A nanobody against an SCP2 domain

A tryptophan sits in a loop beside helices bearing leucines, glutamines and arginines. That is our site, on an SCP2 domain-containing protein from Pseudomonadota.

Here is the target: MTPPDRFARLPRLLAADADLMRRGHWLTVECRIDIGAEPFFLSISAGAIANLDRGLRLMRSTAFTFRAAEEAWARYWEPIPKPGWHDLFALTKRGAASMEGDLRPLLQNLQYFKDLLALPRLAQGA

And here is the starting nanobody: EVQLVESGGGLVQAGGSLRLFCAASGFTVSDYTISWLRQAPGKRREWVALIDPDGDTFYADSVKDRFTISRDNAKNTVSLQMNSLKPEDTAIYFCARFDYDADDDYAPAPIYWGQGTQVTVSS

Predicted starting complex, target first:
């Protein structure tokens, strides 16, 4: 299963995690997550995923973008990632990921996003 | 009382440099994530750079390799060195402290803001 295909399962993975949804209950945000060349537009409403659109959407307004190459996401989503590939800021520190835009929602809800974006570790094979 | 006061803003020609300072009082800057954000007229406030308690630094792609965030613990300040300035860097620049609460996973981290300092880059 490719990294974009694993990420596409995120709404089902989050729906199975009621505690994580409750932890994000104050968060409503539109953001963009790039898995290599494939952008995903993620709509979070009160901690749940309201929508996940795969593919470029011109003129789509989002608060922030977090992006990394497919290979970086593949290493991050290993069931037990190696040191340096295990955390979003570890990816950013090593130059494997980048961030831009209005990061306030990300920084104010940092652990929620770390746990959310790690959920694809639970998705194995098709 | 927690206070953040920005200084160092002004008018500068494109290609020039400017250094911003964020003076903190009521807390120790090395205990918190300190961020620079900026807001141009009619646009969203956007993140520029941050320095975390461990001293690790992170930059938005639009400023990477041109801007440098640093911390002076003896003066309790954070600074932003801005080189190769462009007209699109024109904005009010804000220093902000983000409070992470390890015991409250159900609330967003509070933000403490400075009043901002204007940077204007002329072509």
């Amino acid at each position: 299963m490719t990294p974009p295909d694993r990420f596409a399962r995120l709404p089902r993975l989050l729906a199975a995690d009621a505690d994580l949804m409750r932890r994000g209950h104050w968060l409503t945000v539109e953001c963009r997550i790039d898995i290599g060349a494939e952008p995903f537009f993620l709509s979070i409403s009160a901690g749940a995923i309201a929508n996940l659109d795969r593919g470029l959407r011109l003129m789509r307004s989002t608060a922030f973008t977090f992006r990394a190459a497919e290979e970086a996401w593949a290493r991050y989503w290993e069931p037990i990632p190696k040191p340096g590939w295990h955390d979003l800021f570890a990816l950013t520190k090593r130059g494997a990921a980048s961030m831009e835009g209005d990061l306030r929602p990300l920084l104010q809800n940092l652990q929620y996003f770390k746990d959310l974006l790690a959920l694809p570790r639970l998705a194995q094979g098709a | 009382e927690v206070q953040l006061v920005e200084s160092g803003g002004g008018l500068v020609q494109a290609g020039g440099s400017l250094r911003l300072f964020c003076a903190a009082s009521g807390f120790t800057v090395s205990d918190y994530t300190i961020s620079w954000l900026r807001q141009a007229p009619g646009k969203r406030r956007e993140w520029v750079a941050l320095i975390d308690p461990d001293g690790d630094t992170f930059y938005a792609d639009s400023v990477k390799d041109r801007f440098t965030i640093s911390r002076d613990n003896a003066k309790n300040t954070v600074s932003l060195q801005m080189n190769s300035l462009k007209p699109e860097d024109t904005a009010i620049y804000f220093c902000a402290r983000f409070d992470y609460d390890a015991d409250d996973d159900y609330a967003p981290a509070p933000i403490y803001w400075g009043q901002g300092t204007q940077v204007t880059v002329s072509s």

Every structure and binding outcome we discuss is a computational estimate, and none has been measured. Numbering runs sequentially along each chain, without an antibody scheme.

At the start, the nanobody's framework lies against target residues including Met99, Leu103 and Arg104. Its CDR2 loop meets target Phe89, Lys93 and Leu107, while CDR3 reaches from target Leu107 and Gln108 to Arg23 and that tryptophan, Trp26. Each trial makes a replacement in the best design so far, which we call the parent.

1. We begin in CDR2 with p.Leu50Val, and predicted affinity decreases sharply. The parent's Leu50 rests against target Leu107, but the valine variant cannot be placed reliably on the target. Valine is also hydrophobic, so its shorter reach may be the problem.

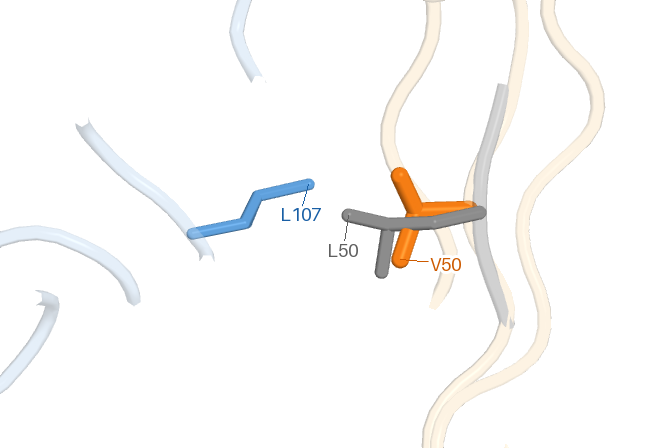
The p.Leu50Val variant is laid onto the parent's pose, with the old side chain gray, the new one orange and target Leu107 blue. Only one of the repeated predictions is pictured each time, with dashes for its possible hydrogen bonds; some don't hold up in repeat predictions, and the text doesn't count them.

2. At the same position, p.Leu50Ala is computed to be strongly unfavorable. Alanine removes most of the side chain that meets target Leu107, and again no dependable complex emerges. Both results suggest that this contact needs leucine's length.

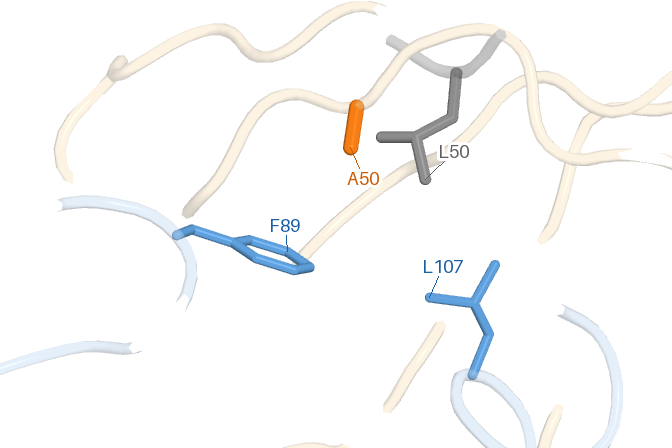
Here is p.Leu50Ala with target Phe89 and Leu107.

3. For p.Ala109Tyr, in CDR3, the predicted effect is strongly negative. Binder Ala109 nestles against target Gln108 and hydrogen-bonds to it through the backbone. With tyrosine, the binding arrangement is uncertain, perhaps because a large ring cannot fit where the main chains come so close.

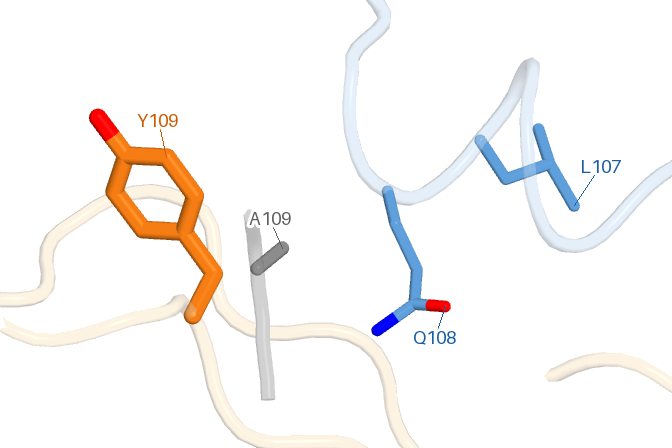
The p.Ala109Tyr variant is overlaid on the parent's pose, beside target Leu107 and Gln108.

4. Back in CDR2, p.Pro53Thr leaves predicted affinity essentially unchanged. Neither proline nor threonine keeps a consistent contact with the target, which may explain the indifference. The parent stays.

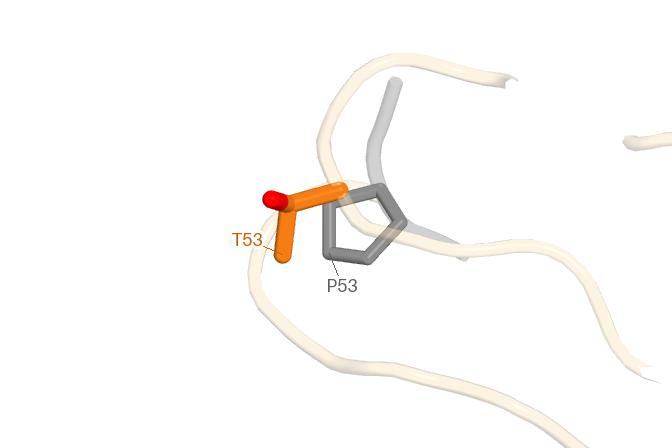
This view of p.Pro53Thr has no target residue near enough to draw.

5. With p.Phe98Ser in CDR3, predicted affinity decreases greatly. The phenylalanine ring lies against target Leu107 and Gln108. Small, polar serine presumably cannot cover that surface, and the variant has no trustworthy placement.

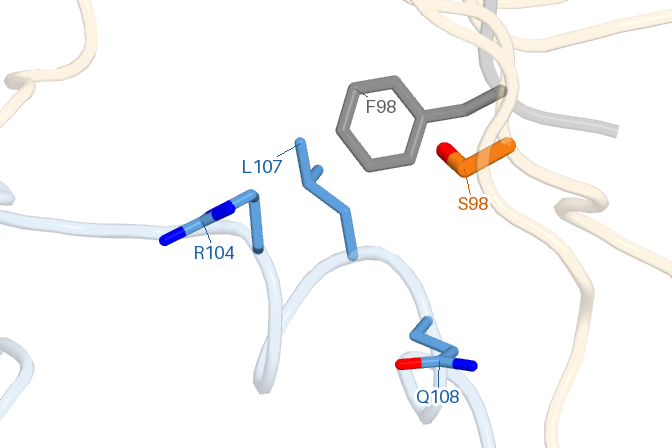
We see p.Phe98Ser with target Arg104, Leu107 and Gln108.

6. In CDR1, p.Thr33Leu is computed to be favorable. Threonine has no lasting target contact, whereas leucine just grazes target Phe89 and Leu110. Elsewhere, binder Leu50 now meets target Phe89, binder Tyr100 hydrogen-bonds to target Gln111, and binder Asp105 forms a salt bridge with target Arg23, although binder Glu46 leaves target Gly101. Leucine may fill out the edge of a hydrophobic patch and help its neighbors settle. This variant becomes the parent.

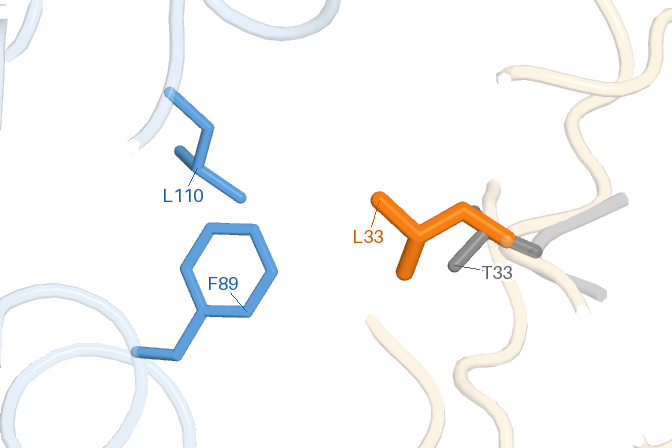
Target Phe89 and Leu110 appear beside p.Thr33Leu.

7. The predicted effect of p.Ala102Asp, in CDR3, is negative. Neither side chain steadily touches the target, yet binder Tyr100 loses its hydrogen bond to target Gln111, and binder Asp105 loses its hold on target Arg23. Another negative charge may shift this already acidic loop.

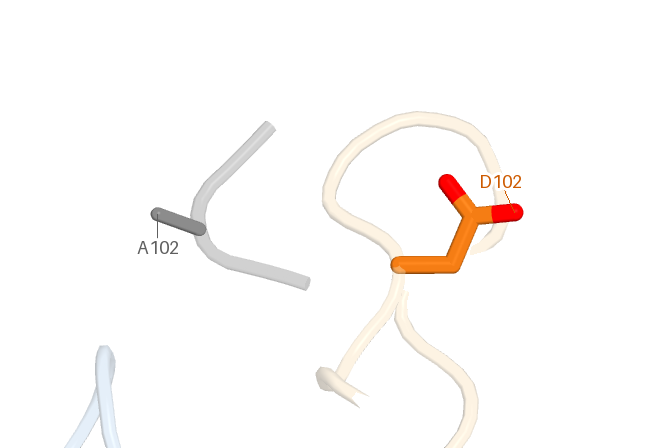
For p.Ala102Asp, the parent is laid onto the new pose, with no target residue close enough to show.

8. Next comes p.Leu33Val in CDR1, which is computed to be highly unfavorable. The light touch on target Phe89 and Leu110 disappears. So do the contacts of binder Leu50, Tyr100 and Asp105 with target Phe89, Gln111 and Arg23, respectively. Like threonine, valine is short and branches near the backbone, so shape seems to matter beyond hydrophobicity.

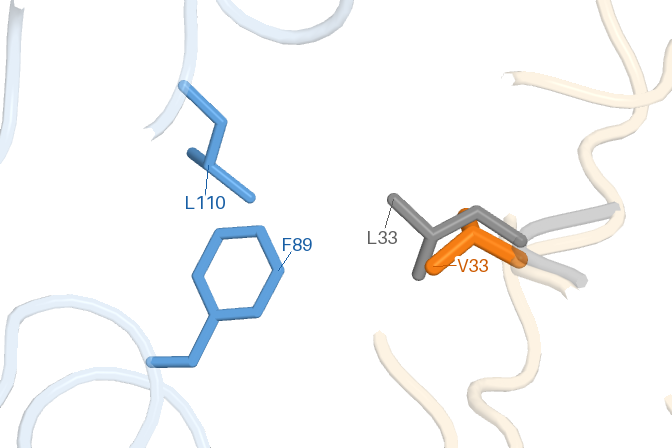
Here is p.Leu33Val with target Phe89 and Leu110.

9. In CDR3, p.Pro108Leu brings a steep decrease in predicted affinity. Proline sits against target Trp26, a common pairing of rings, and it also restricts the loop's backbone. Leucine offers neither the ring nor the restraint, which may be why no convincing complex is found.

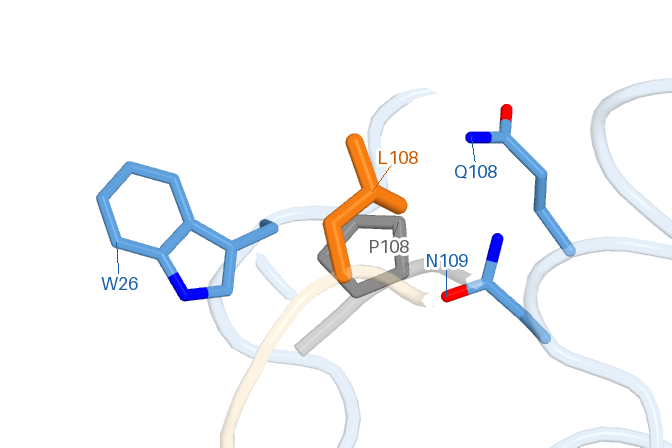
Target Trp26, Gln108 and Asn109 accompany p.Pro108Leu.

10. At that position, p.Pro108Tyr has a negative predicted effect. Tyrosine keeps the contact with target Trp26 and adds packing and a hydrogen bond with target Gln108. Binder Leu33 also gains contact with target Leu107, and the backbone of binder Asp105 hydrogen-bonds to target Arg23. These gains do not explain the result; proline's rigidity may be worth more.

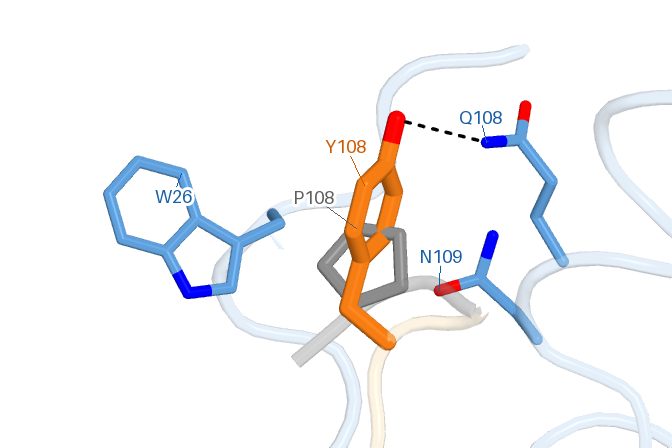
We see p.Pro108Tyr with target Trp26, Gln108 and Asn109.

11. Predicted affinity decreases with p.Phe98Tyr in CDR3. Both rings lie against target Arg104, Leu107 and Gln108, so the contacts offer no explanation. Possibly the added hydroxyl gives up water without finding a hydrogen-bond partner.

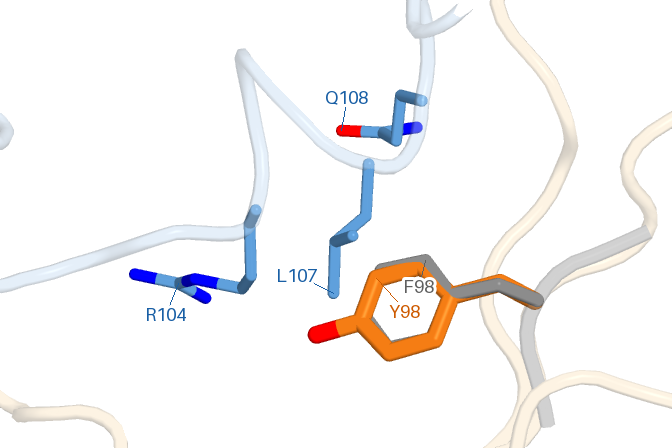
This close-up shows p.Phe98Tyr with target Arg104, Leu107 and Gln108.

12. Staying there, p.Phe98Trp is computed to be very unfavorable. Phenylalanine fits against target Arg104, Leu107 and Gln108, while the bulkier tryptophan leaves the binder's position unresolved. Taken with serine and tyrosine, this suggests a space suited to a plain, medium-sized ring.

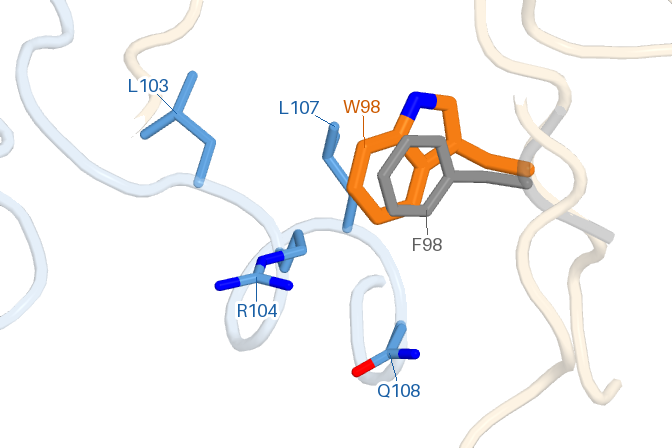
Target Leu103, Arg104, Leu107 and Gln108 are drawn with p.Phe98Trp.

13. For p.Asp105Pro in CDR3, the predicted effect is positive. Aspartate's packing and salt bridge with target Arg23 give way to proline's contact with target Gln111. Binder Tyr100 trades its hydrogen bond to target Gln111 for renewed packing against target Leu107 and a hydrogen bond to that residue's backbone. Binder Tyr106 gains target Gln111 and loses target Arg22, and binder Phe98 leaves target Arg104. Proline may hold the loop in a shape that suits this surface. The new parent carries p.Thr33Leu/p.Asp105Pro.

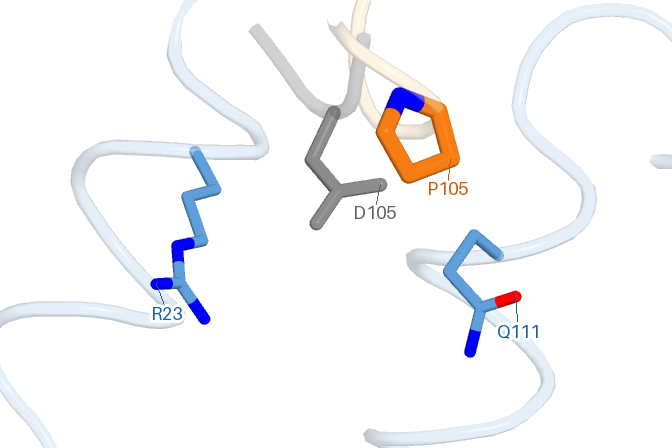
Here is p.Asp105Pro with target Arg23 and Gln111.

14. We return to CDR1 with p.Leu33Glu, and predicted affinity decreases. Leucine brushes target Phe89 and Leu107 in this parent, while glutamate finds no stable partner, although binder Asp61 gains a salt bridge with target Arg67. A charge probably suits this hydrophobic edge poorly, but the contacts do not explain why valine's setback, in the earlier parent, is larger.

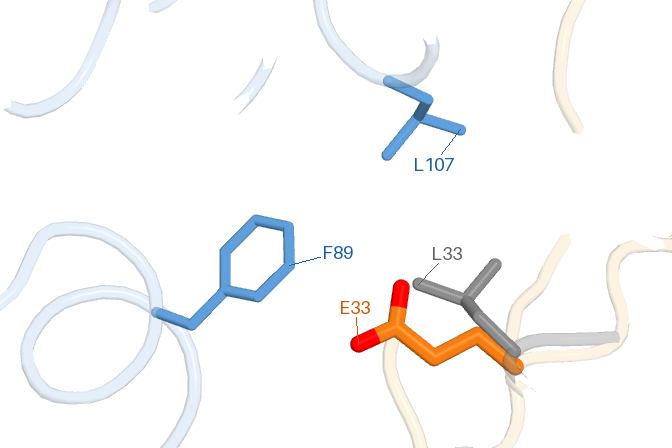
Target Phe89 and Leu107 appear beside p.Leu33Glu.

15. In CDR3, p.Pro105Gln is computed to be unfavorable. Glutamine keeps proline's contact with target Gln111 and also touches and hydrogen-bonds to target Arg23. Aspartate and glutamine both reach that arginine and both trail proline, which points to backbone restraint as the likelier benefit.

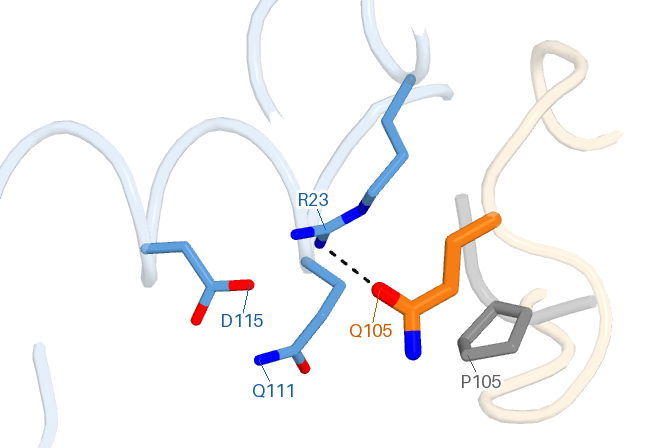
We see p.Pro105Gln with target Arg23, Gln111 and Asp115.

The best design overall is p.Thr33Leu/p.Asp105Pro, with a confidently modelled interface and a large increase in predicted affinity over the start.

Its sequence is: EVQLVESGGGLVQAGGSLRLFCAASGFTVSDYLISWLRQAPGKRREWVALIDPDGDTFYADSVKDRFTISRDNAKNTVSLQMNSLKPEDTAIYFCARFDYDADDPYAPAPIYWGQGTQVTVSS

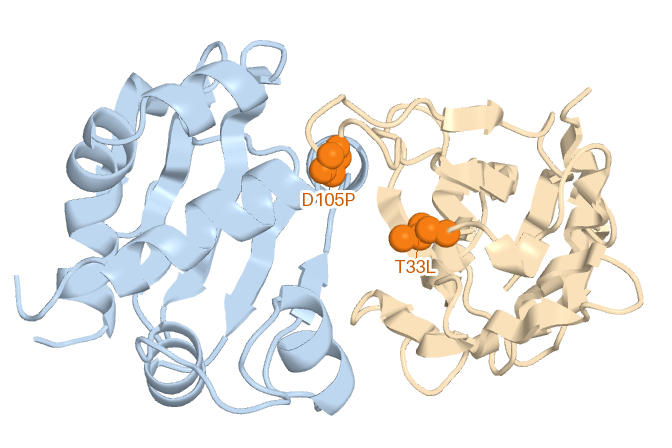
The whole final complex has the target in pale blue and the binder in pale orange, with the p.Thr33Leu/p.Asp105Pro side chains as orange spheres.

So what does this target want? The predictions favor closely fitted hydrophobic side chains around target Leu107: leucine at binder position 50, phenylalanine at 98, and leucine at 33, on the edge near target Phe89. In CDR3 they favor prolines at 105 and 108, against target Gln111 and Trp26, and a small alanine at 109, where the backbone pairs with target Gln108.

The modelled interface also rests on positions these trials leave untested. Binder Trp47 covers target Met99 and Leu103, binder Asp56 and Phe58 meet target Lys93, binder Tyr100 lies on target Leu107 and Leu110, and binder Tyr106 hydrogen-bonds to target Arg23 and Asp115.

On the binder, the predictions argue against shortening Leu33 or Leu50, resizing Phe98, adding bulk at 109, or placing an acid at 33 or 102. They also favor keeping both of those prolines, even when a replacement offers an extra hydrogen bond.